The target is an Fe-S-cluster-containing dehydrogenase component from Bacillota.

Target sequence: MKLSLDISRCIGCKLCQIACSAEKEGVYQPTAARLQIEKIYTMQGLETKVAICTQCLDCVEVCPTEAIKYENGMLTYSEEECTGCNECADACPQGVIVVKADTVGICDSCGGSPECVNWCPHGALTFGCREGGGVG

Starting binder sequence: NDEIKFILAEVILLADQGNYDDAYDKFKDFLSKRDELKEFADELEELKKNGKLSIDNFLEIIFKVIKKYIQ

Predicted structure:
Amino acid sequence: MKLSLDISRCIGCKLCQIACSAEKEGVYQPTAARLQIEKIYTMQGLETKVAICTQCLDCVEVCPTEAIKYENGMLTYSEEECTGCNECADACPQGVIVVKADTVGICDSCGGSPECVNWCPHGALTFGCREGGGVG
Amino acid sequence: NDEIKFILAEVILLADQGNYDDAYDKFKDFLSKRDELKEFADELEELKKNGKLSIDNFLEIIFKVIKKYIQ
Repeated sequence: MKLSLDISRCIGCKLCQIACSAEKEGVYQPTAARLQIEKIYTMQGLETKVAICTQCLDCVEVCPTEAIKYENGMLTYSEEECTGCNECADACPQGVIVVKADTVGICDSCGGSPECVNWCPHGALTFGCREGGGVG
Repeated sequence: NDEIKFILAEVILLADQGNYDDAYDKFKDFLSKRDELKEFADELEELKKNGKLSIDNFLEIIFKVIKKYIQ
């Protein structure tokens, strides 16, 4: 199960990042959100830069202690098993794994009820198991 | 509640556009209508009154509101 973004519905309000930081960190740190969505003005017009977990599982493969696992269609993270080596952050092609002092922050889908989706006002972010893309 | 996230989204977008007075007024109004958010209304007013309100601490109060509704 994974996140999908319909760029045409995204207004760039960043509530998803704020909600993710609130759920995962409990302190105000928007750079610690496990997703980044940014509207950028260019010569081509308004563009949307998207970094969300695609569930490629590279982080699972490189984790030496199995602190990061893939279970029931979602990533899980055990802080107790984590050694702080940061191999997962280096391997993430989307760059959405947060480096912390002795641990990391990953997108674990909030255990199946992602707050980033819950706080998206226009349904641009969705969460599910699907056969095609998350376009709406 | 869908209304809450639409209002907060508009407040953030106003602030991002540099419409700080409109963002402040809309957020203050949002907070004033909700007794459970009184502490955040007081925090916002204190920062404004003391000339210490910045975009970062404005967004931090929005974060605290969202956190309250997540819990």

All structures and binding effects here are model predictions, so experiments might tell a different story.

## Round 1: positions 12, 56, 60 and 63

The binder takes p.Ile12Leu, p.Asp56Gln, p.Glu60Tyr and p.Phe63Asn, and heavily underperforms its parent, the starting design, in silico. Phe63, on binder helix 4, normally lies against the target's Ile18, Ser21, Ala22, Gly26, Val27 and Tyr28. The small, polar Asn63 hydrogen-bonds to the Val27 backbone but reaches only Val27 and Tyr28, and this lost coverage is a likely cost.

Binder Tyr60 also gives up the glutamate's contact with target Tyr28, which Gln56 only grazes. On helix 1, Leu12 keeps target Leu15 and adds Ile18.

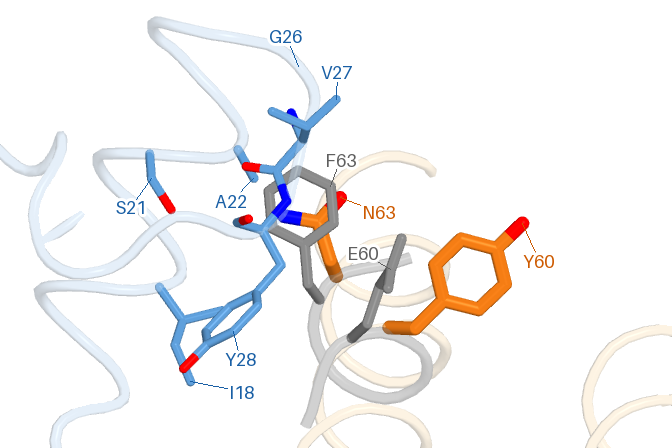
Substitutions p.Phe63Asn and p.Glu60Tyr near target Ile18, Ala22, Val27 and Tyr28, with old side chains in gray, new ones in orange and target residues in blue. Dashes in these pictures mark polar contacts in a single prediction; some don't hold up in repeat predictions, and the text doesn't count them.

## Round 2: positions 8, 12, 56 and 59

Together, p.Leu8Tyr, p.Ile12Gln, p.Asp56Gly and p.Leu59Met are expected to hurt badly. In the parent, Leu8 touches target Trp119, Ile12 touches Leu15 and Leu59 touches Tyr28. The variant cannot be placed reliably on the target, so its contacts are unknown. A polar glutamine facing Leu15 or a helix-loosening glycine could be responsible.

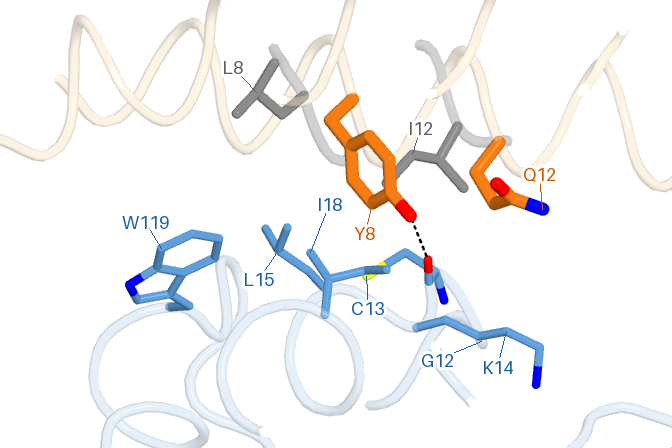
Substitutions p.Leu8Tyr and p.Ile12Gln with target Cys13, Leu15, Ile18 and Trp119.

## Round 3: positions 8 and 67

With p.Leu8Ile and p.Lys67Arg, the design underperforms in silico. Binder residue 8 moves from target Trp119 to Leu15, while Arg67 repeats the lysine's hydrogen bond to the target's Gly26 backbone. Binder Ile66 gains Leu15 and Phe63 loses Ser21. These modest shifts do not clearly explain the decline.

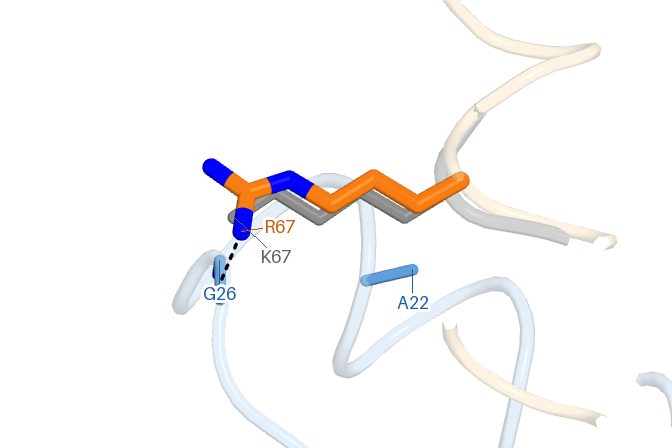
Substitution p.Lys67Arg beside target Ala22 and Gly26.

## Round 4: positions 2 and 59

The pair p.Asp2Lys and p.Leu59Lys is expected to help, and becomes the new parent. Contacts offer little explanation. Binder residue 2 has no stable contact before or after, and Lys59 rests on target Tyr28 as leucine did, something lysine's long hydrocarbon stem allows. Added positive charge may suit this rather acidic target, though the two substitutions are never tested apart.

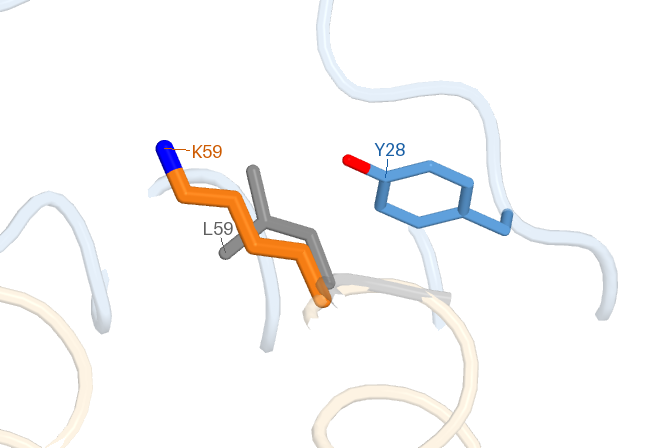
Substitution p.Leu59Lys next to target Tyr28.

## Round 5: positions 6, 56, 63 and 67

A design carrying p.Phe6Val, p.Asp56Pro, p.Phe63Tyr and p.Lys67Ala underperforms the new parent in silico by a wide margin. Val6 only brushes the target's Pro121 and His122, which Phe6 covers. Tyr63 keeps just Ile18 and Tyr28 of the phenylalanine's broad patch, and Ala67 loses the lysine's contact with target Ala22 and its bond to Gly26. Pro56, like aspartate, hardly meets the target. Thinner packing on both helices probably explains the drop.

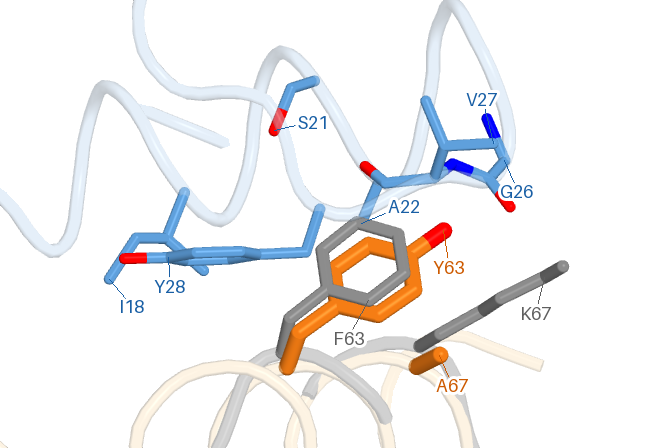
Substitutions p.Phe63Tyr and p.Lys67Ala with target Ile18, Ala22, Gly26 and Tyr28.

## Round 6: positions 63 and 67

Combining p.Phe63Met with p.Lys67Thr is expected to hurt. Met63 holds on to target Ile18, Ala22, Val27 and Tyr28 but not Ser21 or Gly26, suggesting that a flexible hydrophobic chain only partly replaces the ring. The short Thr67 grazes Ala22 and no longer bonds to Gly26. Either loss could matter.

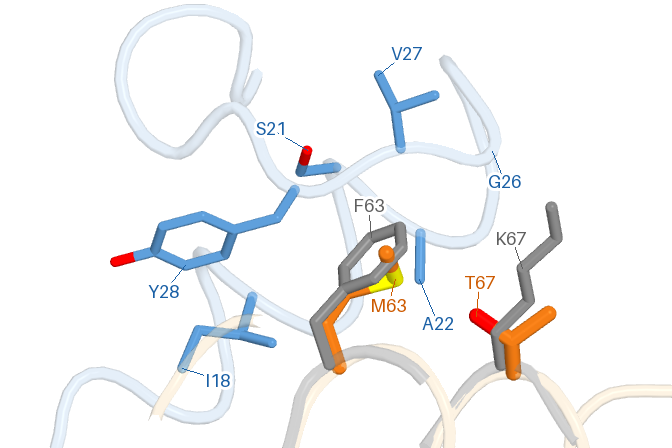
Substitutions p.Phe63Met and p.Lys67Thr with target Ile18, Ser21, Ala22, Gly26, Val27 and Tyr28.

## Round 7: positions 9 and 63

Next come p.Ala9Glu and p.Phe63Tyr, which underperform severely in silico. Ala9 sits against target Cys13 and Pro121, and Glu9 extends this to Ile11 and His122, hydrogen-bonding to the histidine. Tyr63 retains most of the phenylalanine's neighbors and bonds to the target backbone at Gly26 and Val27.

New hydrogen bonds evidently do not guarantee a better design. Burying a charge and a hydroxyl may cost more than the bonds return, and binder Leu13 and Lys67 lose their packing on Ile11 and Gly26, respectively.

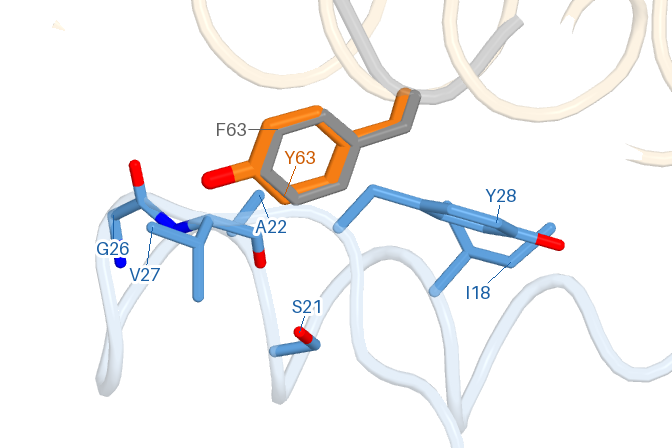
Substitution p.Phe63Tyr among target Ile18, Ala22, Gly26, Val27 and Tyr28.

## Round 8: positions 4, 6, 8 and 59

The set p.Ile4Leu, p.Phe6Tyr, p.Leu8Ile and p.Lys59Gln is expected to hurt. Tyr6 bonds to the target's Pro121 backbone but leaves His122. The other new residues keep the target partners they have in this parent: Trp119 for position 4, Leu15 for position 8 and Tyr28 for position 59. Looser packing on helix 4 may contribute, as binder Phe63 loses Ile18, Ile66 trades Ala19 for Leu15, and Glu60 loses Tyr28.

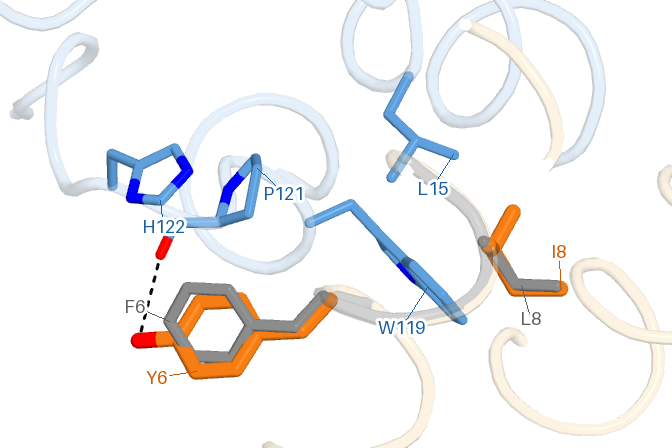
Substitutions p.Phe6Tyr and p.Leu8Ile with target Leu15, Trp119, Pro121 and His122.

## Round 9: positions 6 and 60

In silico, p.Phe6Leu with p.Glu60Asp underperforms the parent. Leu6 touches target Pro121 but not His122, and the shorter Asp60 scarcely reaches Tyr28. Binder Lys5 also loses its hold on target Cys120, and Ala9 comes away from Pro121. Both new side chains may simply lack the reach of the old ones.

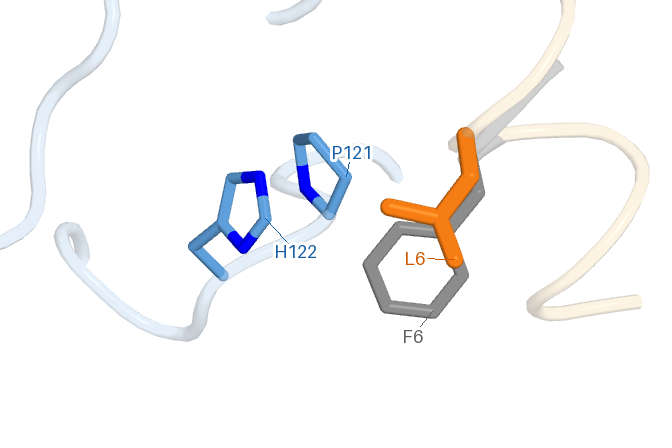
Substitution p.Phe6Leu beside target Pro121 and His122.

## Round 10: positions 8 and 70

Introducing p.Leu8Val and p.Ile70Arg is expected to hurt a great deal. Val8 still touches target Leu15. Near the binder's C-terminus, Ile70 lies against target Ala19, Glu23 and Glu115, whereas Arg70 forms a salt bridge with Glu23 and leaves Ala19. Binder Ile66 loses Ala19 too, Glu60 loses Tyr28, and Lys67 drops its bond to Gly26. The charge pair seems to be poor compensation for this lost packing.

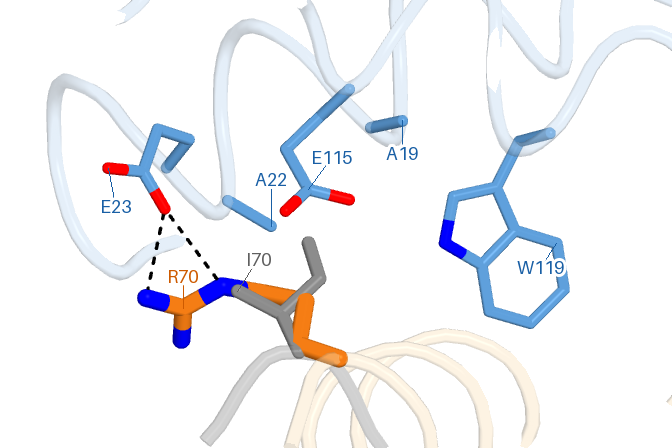
Substitution p.Ile70Arg with target Ala19, Glu23 and Glu115.

## Round 11: positions 8, 9, 56 and 60

The variant with p.Leu8Phe, p.Ala9Glu, p.Asp56Gly and p.Glu60Arg underperforms drastically in silico. No trustworthy bound arrangement emerges to compare with the parent, where Leu8 meets target Leu15, Ala9 meets Cys13 and Pro121, and Glu60 meets Tyr28. Glu9 recurs from round 7, and Gly56 and an aromatic residue 8 from round 2, so all are suspects.

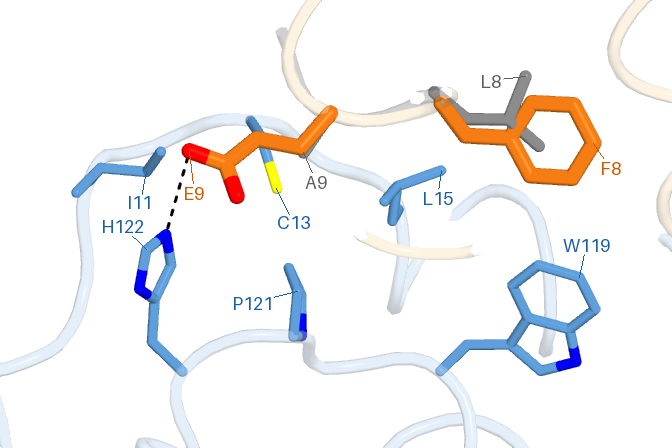
Substitutions p.Ala9Glu and p.Leu8Phe with target Cys13, Leu15, Trp119, Pro121 and His122.

## Round 12: positions 6 and 60

This time p.Phe6Ile accompanies p.Glu60Asp, and the pair is expected to hurt. Ile6 leaves target His122 and only skims Pro121, while Asp60 again falls short of Tyr28. Binder Lys5 and Ala9 lose the same contacts as in round 9. An aliphatic residue 6 looks like a poor stand-in for the ring, but the shared Asp60 could account for both results.

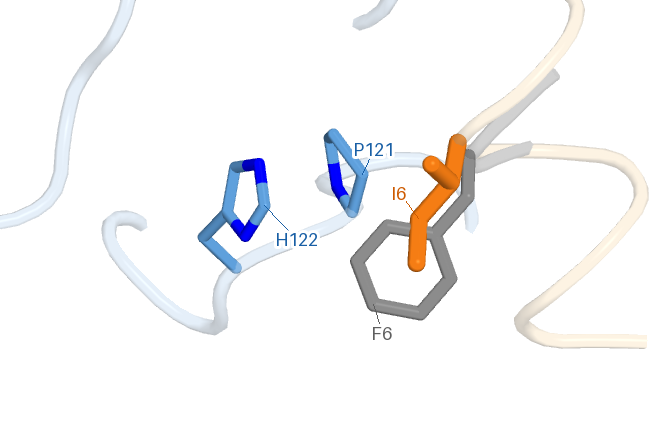
Substitution p.Phe6Ile beside target Pro121 and His122.

## Round 13: positions 9, 13, 66 and 70

With p.Ala9Ser, p.Leu13Val, p.Ile66Met and p.Ile70Met, the design outperforms its parent in silico and replaces it. Ser9 keeps target Cys13, trades Pro121 for Leu15 and hydrogen-bonds to His122, as Glu9 did, but without the bulk or charge. Val13 preserves the leucine's contacts with target Ile11 and Cys13.

On helix 4, Met66 adds target Leu15 to the isoleucine's Ile18, Ala19 and Trp119. Met70 stays by Glu23 and Glu115 and exchanges Ala19 for Ala22 and Trp119. Long, unbranched methionines may mold better to this surface, though any of the four substitutions could drive the gain. It comes despite binder Ile4 leaving Trp119 and Lys5 leaving Cys120.

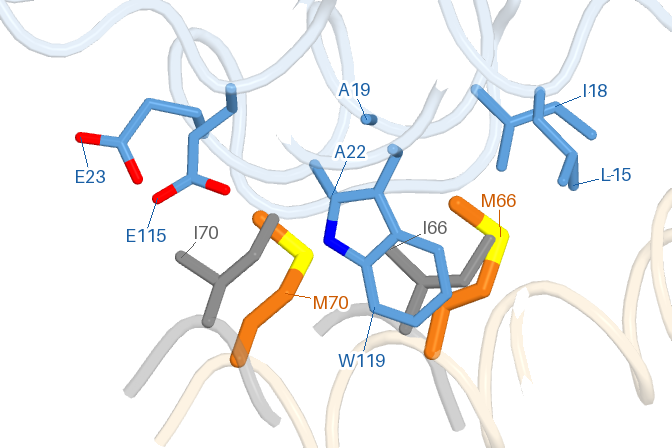
Substitutions p.Ile70Met and p.Ile66Met against target Leu15, Ile18, Ala19, Ala22, Glu23, Glu115 and Trp119.

## Round 14: positions 6, 9, 12 and 56

Applied to that parent, p.Phe6His, p.Ser9Thr, p.Ile12Glu and p.Asp56Glu are expected to hurt sharply. Thr9 retains the serine's bond to target His122, but His6 touches only Pro121, and Glu56 makes no lasting contact. Ile12 covers target Cys13 and Leu15, while Glu12 keeps only Cys13, and binder Leu8 also leaves Leu15. Placing a charge beside this hydrophobic spot is a plausible cause.

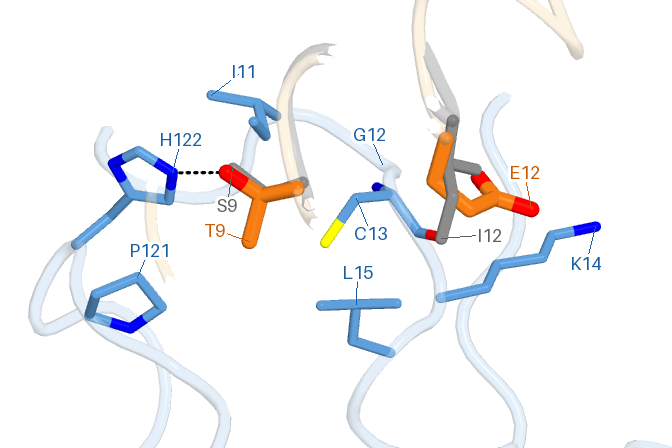
Substitutions p.Ser9Thr and p.Ile12Glu with target Cys13, Leu15, Pro121 and His122.

## Round 15: positions 6 and 13

Pairing p.Phe6Val with p.Val13Ala makes the design underperform greatly in silico. Val6 keeps target Pro121 but loses His122, and Ala13 no longer reaches Ile11 or Cys13. Binder Leu8 slips off Leu15 as well. Shrinking both side chains probably leaves helix 1 with too little grip on the target's loops.

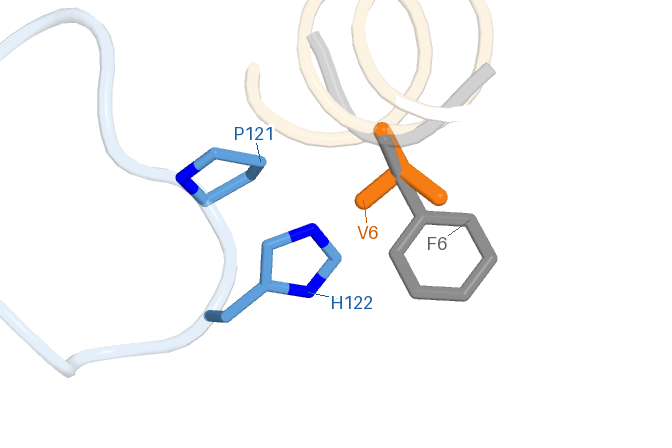
Substitution p.Phe6Val beside target Pro121 and His122.

## Round 16: positions 60 and 65

The combination of p.Glu60Tyr and p.Val65Ile is expected to help, and both are kept. Tyr60 takes over the glutamate's contact with target Tyr28, pairing ring with ring. Around it, binder Asp56 gains a hydrogen bond to Tyr28, Lys59 reaches Ile18 and Phe63 picks up Gly26, although Met70 leaves Trp119. Residue 65 has no stable target contact either way, so any effect is probably indirect.

In round 1, Tyr60 did not engage the target at all. Its value may depend on its neighbors, including an intact Phe63.

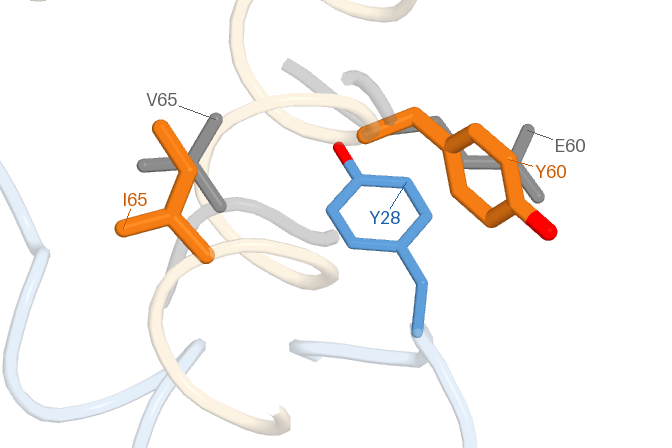
Substitutions p.Glu60Tyr and p.Val65Ile, shown with target Tyr28.

## The resulting design

The round 16 design is the best overall. It has a confidently modelled interface and far outperforms the start in silico, carrying p.Asp2Lys, p.Ala9Ser, p.Leu13Val, p.Leu59Lys, p.Glu60Tyr, p.Val65Ile, p.Ile66Met and p.Ile70Met.

Final binder sequence: NKEIKFILSEVIVLADQGNYDDAYDKFKDFLSKRDELKEFADELEELKKNGKLSIDNFKYIIFKIMKKYMQ

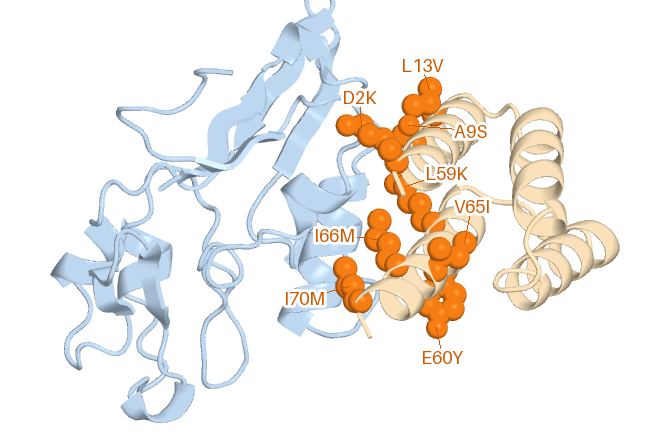
The whole final complex, with the target in pale blue, the binder in pale orange and side chains that differ from the start as orange spheres.

## What this target wants

The predictions favor broad, mostly hydrophobic packing from two binder helices, though each lesson comes from substitutions made in groups.

On helix 1, they favor Phe6 across target Pro121 and His122, with a small, neutral residue 9, such as serine, bonding to the histidine. Leu8, Ile12 and a residue 13 at least as large as valine cover the target's Ile11, Cys13 and Leu15. Binder Lys5 adds packing on Trp119 and hydrogen bonds to Asn118.

On helix 4, they favor Phe63 against target Ile18, Ala22 and the Gly26 to Tyr28 loop, with binder Asp56, Lys59 and Tyr60 gathered around Tyr28. Flexible hydrophobic methionines at 66 and 70 cover the target's helical surface, Tyr69 rests on Trp119, and Lys67 reaches Ala22.

The modelled results argue against replacing either phenylalanine, putting glutamate at 9 or 12, placing glycine at 56, or shortening Lys67. Above all, they discourage giving up packing for a new hydrogen bond or salt bridge.